Target, the regulatory protein MarR from Bacteroidaceae: MEKESAAFRELMLQLFRTRMTFRRAVQRALKKTEAGITFEMLQVLRCLWEEQGISQQVLAERIAKGKAALSNLIMNLEKKNYVYRLENPSDRRNKQVFLSEEGSLFYKRISIALDAIYESAGVAIGLEKVKSMSADLKLTGDVLEKV
Binder, the starting 83-residue minibinder: MSAEQRKTRRRLRQIEYHLRLLKREAARNPGLVSEEIERLFDELIEALEGLDRDNVTEAEAYRVMVLIVEIEREFRRRKAAAQ

Computed backbone of the complex, before any changes:
């Protein structure tokens, strides 16, 4: 009987599988837009939707990407006119990133599809169970931060 | 149209879009408009009045967008405090 260790390993495996399933659901919704936006590009747009005018360094940290990977994501989004950068007069190498009108409208559109996914899953699982799982995952994350 | 004119048009279009969003936020949440938010709006209006619509530099656009973002952050902070 491996007690706590075996049970916790299984939990982590299920979290990984759930994240991959969610990623695939989002990728299907993105494909329907035909906008050529990847899951990673969407994460950049989401971060900027939540808070515009953040630096590339902060943005890389929030999506857990390296400097080069983020730079490529921003460049591709700029080519699509979904984001733009403005030079900080105090630090010309550290540009701040903003959503364009086009990027904002795209995010609003995809958000409707994402909300449909969330609602369908939430109804199927049940609101109280979703809330309970969220609280348990928060606790789990807090415990992991201490180890 | 010159490269500089295209850049100015693009900068103005993005500023105008974000101003529309900010004005809508303020209208929907009049109870969240603090003295600090009013002061930031005054600074924003002054910065906008200083713009030449035929020539908006990147530095001017940066200053305007920083003020807009600061107001957005203050609204977000006050919403969180009210919850």
């Amino acid at each position: 009987m491996e007690k706590e260790s075996a049970a916790f390993r299984e939990l982590m495996l299920q979290l990984f599988r759930t994240r991959m399933t969610f990623r695939r659901a989002v990728q299907r919704a993105l494909k329907k837009t035909e906008a050529g936006i990847t899951f990673e590009m969407l994460q950049v747009l989401r971060c900027l939707w939540e808070e515009q005018g953040i630096s590339q360094q902060v943005l890389a940290e929030r999506i857990a990407k390296g400097k080069a990977a983020l730079s490529n994501l921003i460049m591709n989004l700029e080519k699509k006119n979904y984001v733009y950068r403005l030079e900080n007069p105090s630090d010309r190498r550290n540009k701040q990133v903003f959503l364009s009108e086009e990027g904002s409208l795209f995010y609003k559109r995809i958000s409707i599809a994402l909300d449909a996914i969330y609602e369908s899953a939430g109804v199927a699982i049940g609101l109280e169970k979703v809330k309970s799982m969220s609280a348990d995952l928060k606790l789990t994350g807090d415990v992991l931060e201490k180890v | 149209m010159s490269a500089e004119q295209r850049k100015t048009r693009r900068r103005l279009r993005q500023i105008e879009y974000h101003l529309r969003l900010l004005k809508r936020e303020a209208a929907r949440n009049p109870g969240l408009v603090s003295e600090e938010i009013e002061r930031l709006f005054d600074e924003l209006i002054e910065a906008l009045e200083g713009l030449d619509r035929d020539n908006v530099t990147e530095a001017e656009a940066y200053r305007v967008m920083v003020l807009i973002v600061e107001i957005e952050r203050e609204f977000r902070r006050r919403k969180a405090a009210a919850q």

MarR-family proteins are transcriptional regulators that bind DNA. The site on the target combines a strand-rich patch (Y84, R85, L86, E87, Q96, F98, L99), nearby loops (E51 to I54, N88, P89, S100) and helix residues E50, E101, E102 and S104. It offers greasy and aromatic surface at Y84, L86 and F98, with acidic residues around it.

The binder meets it with helices 1 and 3. On helix 1, Q14 touches Y84 and S100, Y17 lies against E101 and S104, H18 hydrogen-bonds to Q52 and the backbone of L99, and R20 forms a salt bridge with E101. On helix 3, Y62 sits among L86, E87, N88, P89 and Q96, M65 covers L86 and F98, and R73 pairs with E51. All structures and all verdicts here are a computer model's predictions; nothing has been tested at the bench.

Problem: Trial 1 makes Y62→D/E72→A on helix 3 of the starting design. Binder Y62 touches five target residues and hydrogen-bonds to N88 and Q96; E72 only grazes Q52. Can a small acid replace the tyrosine?

Solution: Predicted affinity decreases sharply, and the starting design remains the best design so far. The model finds no reliable placement for the variant, so its new contacts are unknown. Aspartate lacks the ring and brings negative charge near the target's E87, a likely handicap, though E72→A changes at the same time.

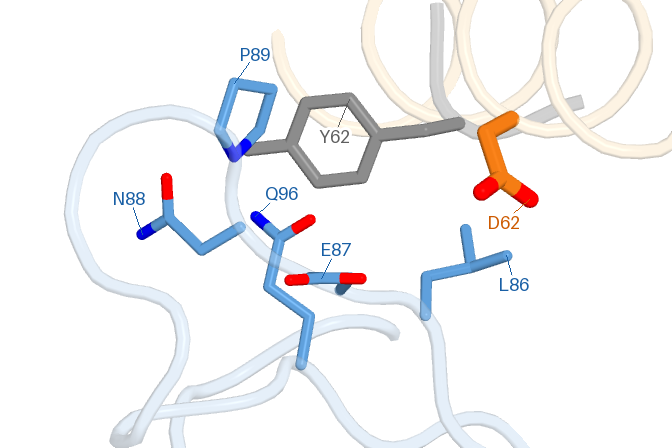
Binder Y62→D near target L86, E87, N88, P89 and Q96; old side chain gray, new one orange, target residues blue. Throughout, dashed lines are the polar contacts of just the one model drawn; some don't hold up in repeat predictions, and the text doesn't count them.

Problem: Trial 2 makes E72→R/R73→Y, further along helix 3. Binder R73 forms a salt bridge with the target's E51, while E72 has slight contact with Q52. What if the positive charge moves one position back and a tyrosine takes its place?

Solution: The variant is expected to be a much weaker binder, and the best design so far is unchanged. Again the model cannot settle on a pose. Losing the charge pairing at E51 may contribute, but the two substitutions cannot be separated.

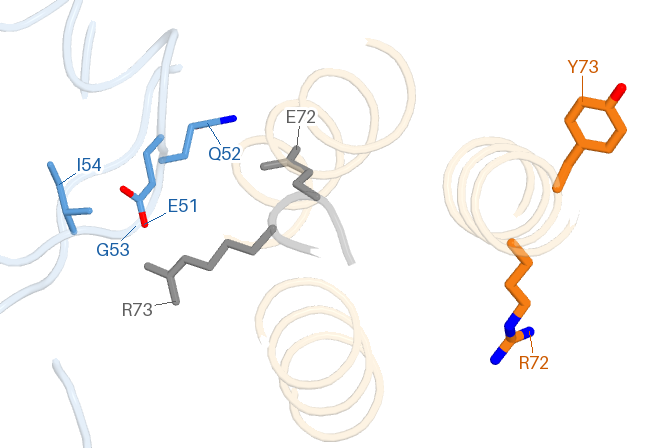
Binder R73→Y and E72→R, laid onto the earlier design's pose, near target E51, Q52, G53 and I54.

Problem: Trial 3 makes R13→L/R20→A on helix 1. Binder R20 holds a salt bridge with the target's E101, and R13 lies at the fringe of E101 and E102. How much do these two arginines matter?

Solution: Predicted binding is about the same, so the best design so far stays in place. Neither L13 nor A20 keeps a steady contact with the target. The R20 salt bridge apparently adds little to the prediction, perhaps because charged groups give up contact with water to pair.

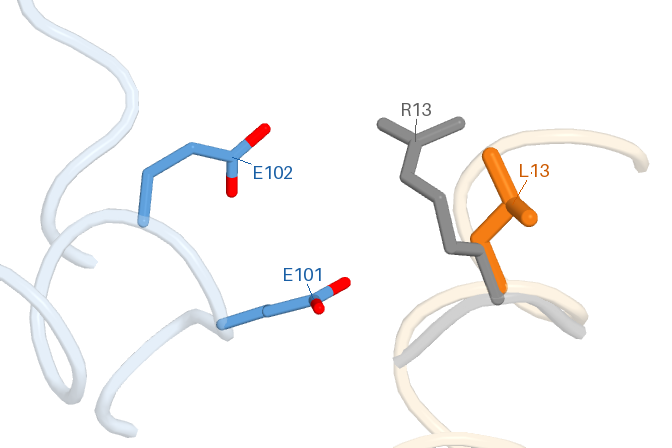
Binder R13→L near target E101 and E102.

Problem: Trial 4 makes R11→Y/Y17→F on helix 1. Binder R11 has no steady contact with the target; Y17 rests on E101 and S104. What does an aromatic ring at 11 do, together with the loss of a hydroxyl at 17?

Solution: Predicted affinity increases, and this variant becomes the best design so far. Y11 now covers the target's L86, while F17 keeps its predecessor's contacts. Elsewhere, binder R76 gains a hydrogen bond to the backbone of W49 and contact with E50. New aromatic contact with L86 is a plausible benefit, but the pair shares the credit.

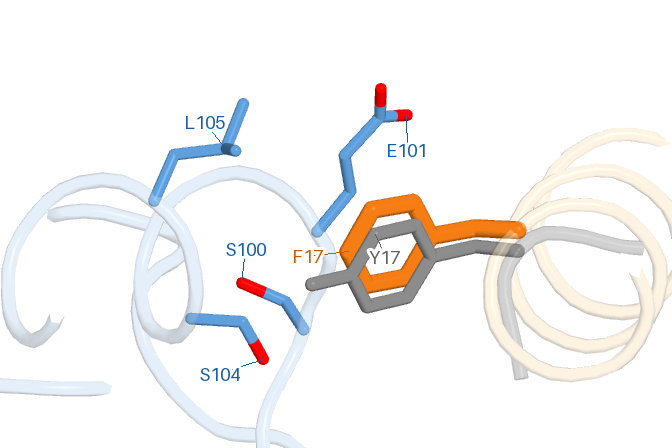
Binder Y17→F near target S100, E101, S104 and L105.

Problem: Trial 5 makes E58→N/M65→Y on helix 3. Binder E58 touches L86 and E87 and hydrogen-bonds to E87's backbone, despite the like charge nearby; M65 covers L86 and F98. Would a shorter amide and a larger ring fit?

Solution: By the model, this variant is far less likely to bind, and it is not carried forward. Y65 gains contact with Y84, including a hydrogen bond, and N58 keeps the backbone bond but loses its side-chain packing. Binder A61 and V69 also lose contacts, with L86 and Q52. The tyrosine's bulk or the asparagine's shortness could be at fault; the trial cannot say which.

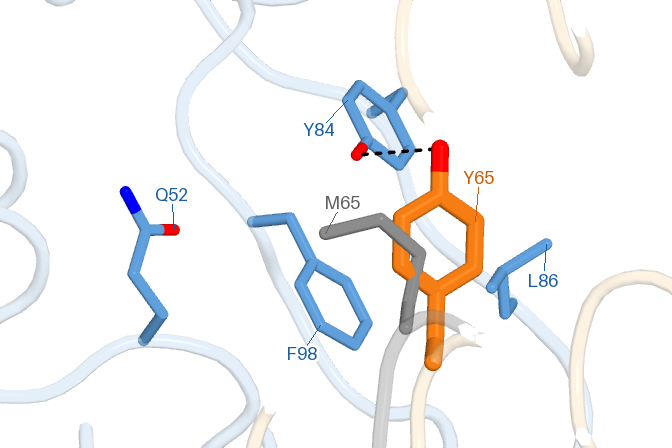
Binder M65→Y near target Q52, Y84, L86 and F98.

Problem: Trial 6 makes F17→H/A61→P. Binder F17, on helix 1, lies against E101 and S104; A61, on helix 3, touches L86. Can a more polar ring and a proline serve there?

Solution: Predicted binding is much weaker, leaving the best design so far as it was. H17 keeps E101 but loses S104, P61 still meets L86, and R76 loses its contacts with W49 and E50. Proline within a helix tends to disturb it, which may explain much of the drop, but the histidine's share is unknown.

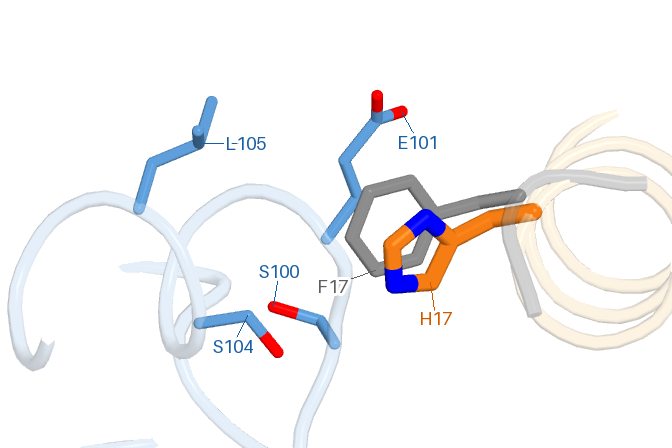
Binder F17→H near target S100, E101, S104 and L105.

Problem: Trial 7 makes a single substitution, Y62→Q. Binder Y62 still touches L86, E87, N88, P89 and Q96, with hydrogen bonds to N88 and Q96. Is a polar side chain without a ring enough?

Solution: It is not, by the model: predicted affinity falls a long way, and Y62 stays. Q62 keeps L86, P89 and a hydrogen bond to Q96, but loses E87 and N88. Binder E72 and R76 lose contacts as well. With nothing else changed, the drop belongs to this substitution, probably because glutamine cannot replace the ring's broad surface.

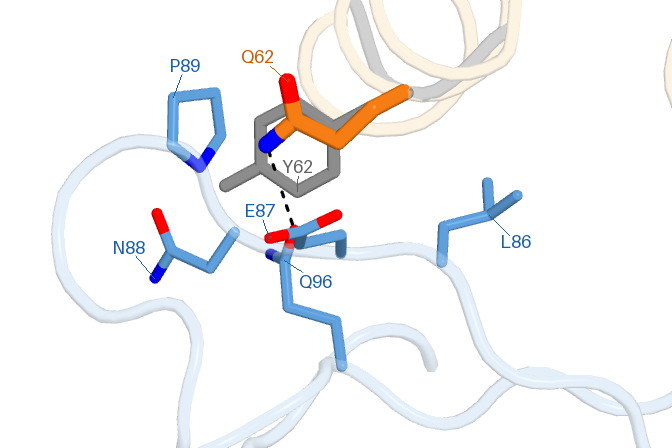
Binder Y62→Q near target L86, E87, N88, P89 and Q96.

Problem: Trial 8 makes Y11→E/R76→F. Binder Y11, on helix 1, covers L86; R76, on helix 3, hydrogen-bonds to W49's backbone and rests on E50. What happens when the ring gives way to an acid, and the arginine to a ring?

Solution: The variant is expected to be a weaker binder, and the best design so far is kept. E11 scarcely reaches L86, and F76 finds no steady partner. A charged group suits greasy L86 poorly, and phenylalanine cannot make arginine's polar contacts; either loss could matter.

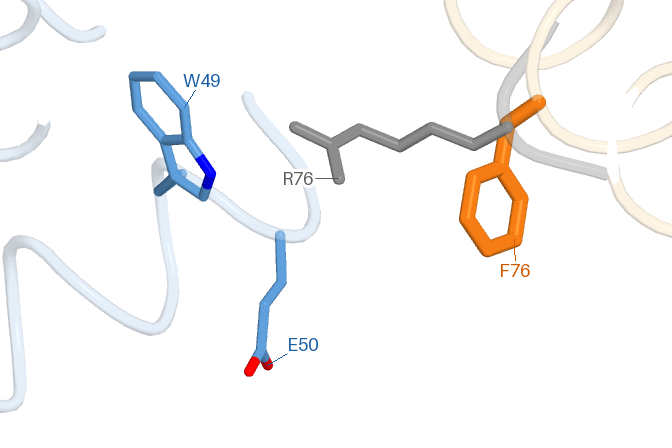
Binder R76→F near target W49 and E50.

Problem: Trial 9 makes only M65→H, on helix 3. Binder M65 covers the target's L86 and F98. Does a smaller ring that can also hydrogen-bond do better than a flexible, greasy chain?

Solution: Yes, in the prediction: affinity increases, and H65 enters the best design so far. It keeps L86 and F98 and adds contact and a hydrogen bond with Y84. Binder F17 gains S100, and H18 gains Q52 and Y84, while Q14 loses S100 and E101 and A61 loses L86. Histidine's mix of aromatic and polar character probably suits this spot.

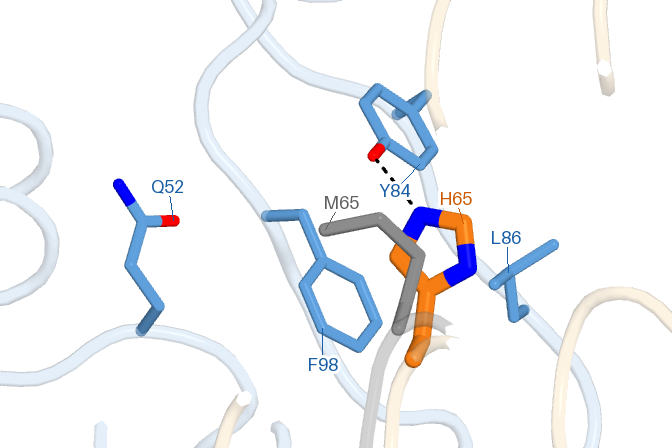
Binder M65→H near target Q52, Y84, L86 and F98.

Problem: Trial 10 makes E58→Q alone. Binder E58 touches L86 and hydrogen-bonds to the backbone of E87, whose own negative charge is close by. Does removing the binder's charge help?

Solution: Predicted binding hardly moves, so E58 remains. Q58 keeps both contacts and also touches E87's side chain. Glutamine is nearly the same size as glutamate, and the like charge seems to cost little here.

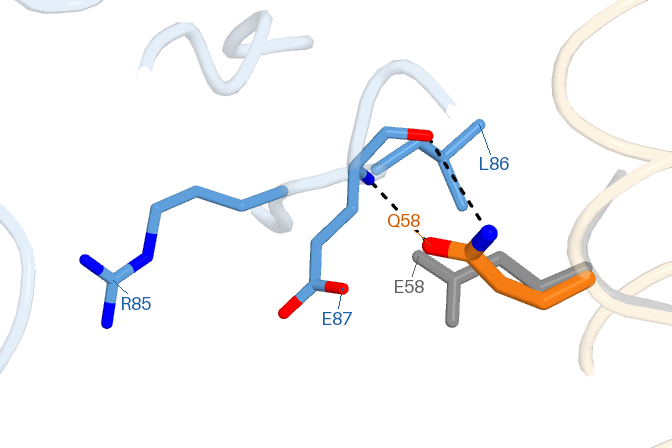
Binder E58→Q near target R85, L86 and E87.

Problem: Trial 11 makes D54→G/H65→M. Binder D54 is in a loop without steady target contact; H65 touches Y84, L86 and F98 and hydrogen-bonds to Y84. What follows when methionine returns to 65 beside a glycine in the loop?

Solution: The model rates this variant less likely to bind, and H65 stays. M65 keeps L86 and F98 but loses Y84, and H18 loses its own hydrogen bond to Y84. G54 touches nothing, as before. The result agrees with the gain from M65→H alone, though the glycine may add to the loss.

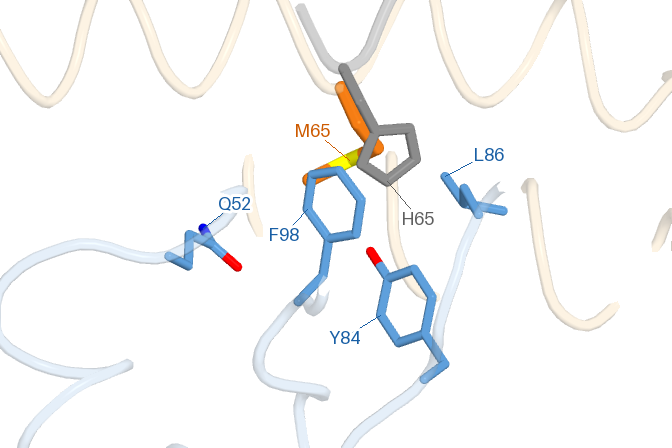
Binder H65→M near target Q52, Y84, L86 and F98.

Problem: Trial 12 makes E16→K on helix 1. Binder E16 has no steady contact with the target. Does reversing its charge matter?

Solution: Predicted affinity is essentially unchanged, and the best design so far keeps E16. K16 touches nothing on the target either, which fits a position outside the interface.

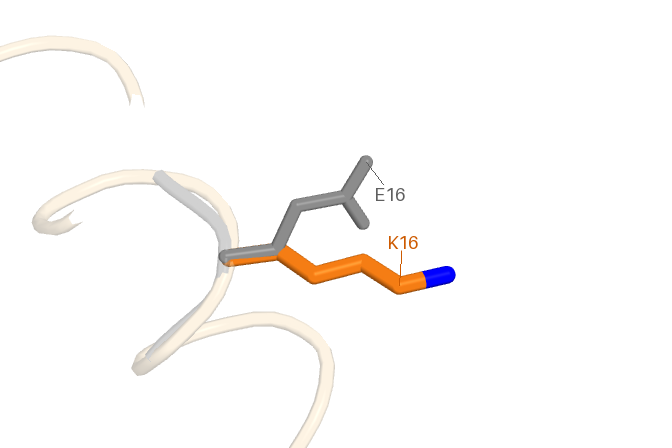
Binder E16→K, with no target residue close enough to be drawn.

Problem: Trial 13 makes Q14→H/V66→M. Binder Q14, on helix 1, touches Y84; V66, on helix 3, just brushes Q96. Would a ring at 14 and a longer chain at 66 change the fit?

Solution: The variant is expected to be a stronger binder and becomes the best design so far. H14 still meets Y84, and M66 now rests on Q96. Binder R13 gains a salt bridge with E102, while Y62 loses its hydrogen bond to Q96. Methionine's extra reach may help, but the two substitutions share the gain.

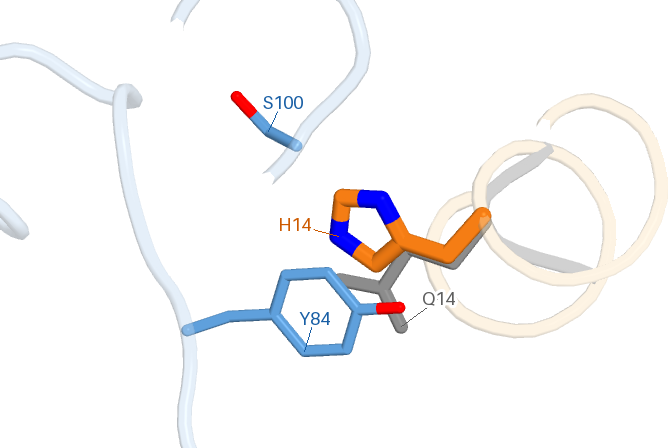
Binder Q14→H near target Y84 and S100.

Problem: Trial 14 makes H18→F/R73→L. Binder H18, on helix 1, touches Q52 and hydrogen-bonds to Y84 and L99's backbone; R73, on helix 3, pairs with E51. Can greasy side chains take over?

Solution: Predicted binding is far weaker, and both old residues stay. F18 touches Q52 and L99 without hydrogen bonds, and L73 touches E51 without a salt bridge. M66 gains F98, but F17, A59 and R76 lose contacts. Losing polar partners at both positions is a likely cause, in unknown proportion.

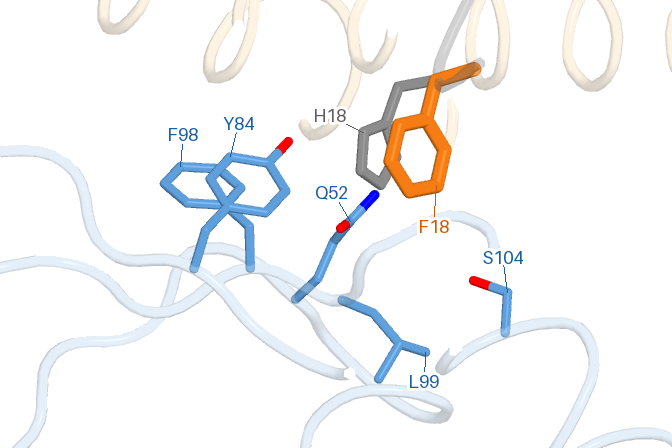
Binder H18→F near target Q52, Y84, F98, L99 and S104.

Problem: Trial 15 makes V69→A on helix 3. Binder V69 rests on the target's Q52. Is its extra bulk needed?

Solution: Predicted affinity stays level, and V69 is retained. A69 merely skims Q52, while R73 gains contact with E51 and a hydrogen bond to Q52's backbone. Those gains may offset the smaller side chain.

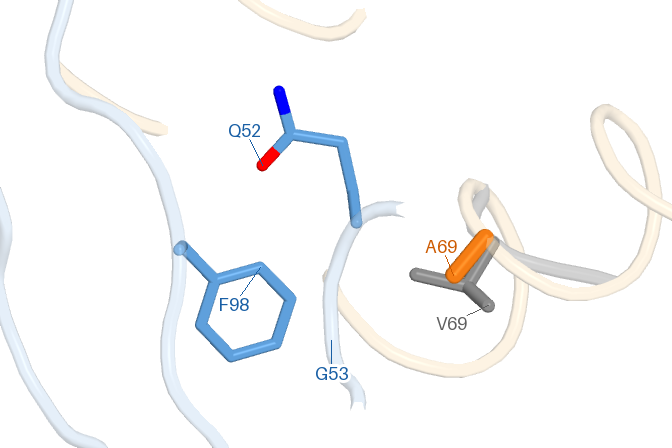
Binder V69→A near target Q52, G53 and F98.

Problem: Trial 16 makes A59→P/V69→A. Binder A59, near the start of helix 3, touches P89; V69 touches Q52. Does a proline here alter the picture?

Solution: The model sees no real difference, and the best design so far stands. P59 still meets P89, A69 has little contact with Q52, and R13 loses its salt bridge with E102. Proline is usually easier to accept in a helix's first turn than further in, which may be why it does no visible harm.

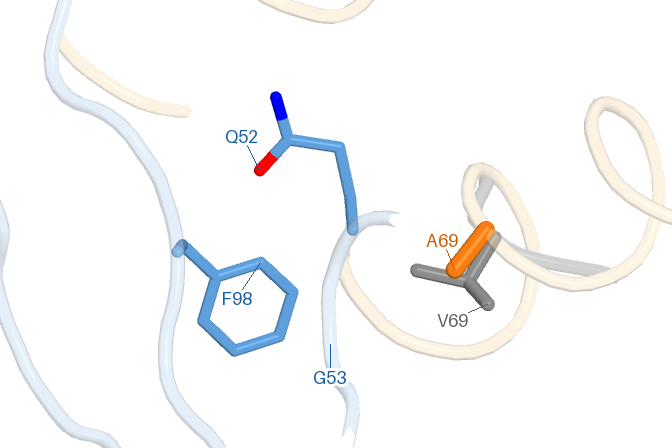
Binder V69→A, made together with A59→P, near target Q52, G53 and F98.

The overall best design is the one from trial 13, carrying R11→Y, Y17→F, M65→H, Q14→H and V66→M. It is predicted to bind far more strongly than the starting design. Whether it really binds is unknown.

Final binder: MSAEQRKTRRYLRHIEFHLRLLKREAARNPGLVSEEIERLFDELIEALEGLDRDNVTEAEAYRVHMLIVEIEREFRRRKAAAQ

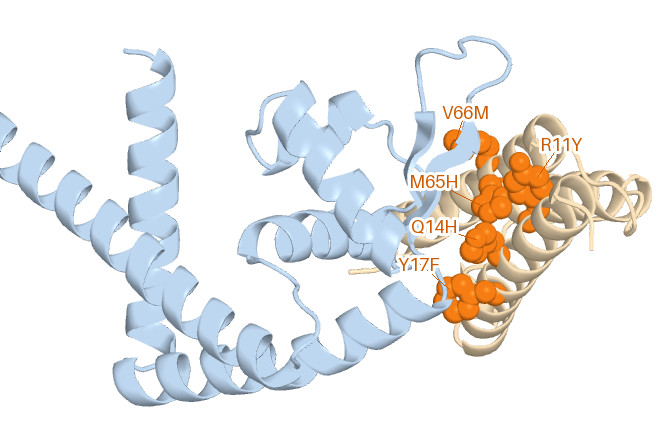
The whole final complex, target pale blue and binder pale orange, with side chains that differ from the start as orange spheres.

What does this target want from a binder? The predictions favor a large aromatic residue at 62, against L86, E87, N88, P89 and Q96; this is the clearest lesson, since glutamine alone costs a great deal there. At 65 they favor histidine, which reaches Y84, L86 and F98 together; methionine does less well, and tyrosine fares badly in company with E58→N.

Around that core, the evidence is shared between substitutions. Tyrosine at 11 suits L86, phenylalanine at 17 suits the S100 to S104 stretch, and histidine at 14 and methionine at 66 arrive together in a better design. Keeping H18 for its hydrogen bonds, R73 for E51 and R76 for the E50 and E51 region looks prudent, as every variant that replaces them is predicted to be worse, always with a second change alongside.

Other positions are more forgiving. Glutamate and glutamine do equally well at 58, alanine is tolerated at 69, and 16 faces no target residue. The predictions advise against acids at 11 and 62, where they meet greasy L86, and against proline at 61, though none of these was tried alone. A salt bridge is no guaranteed gain either: R20 can go, together with R13, at little predicted cost.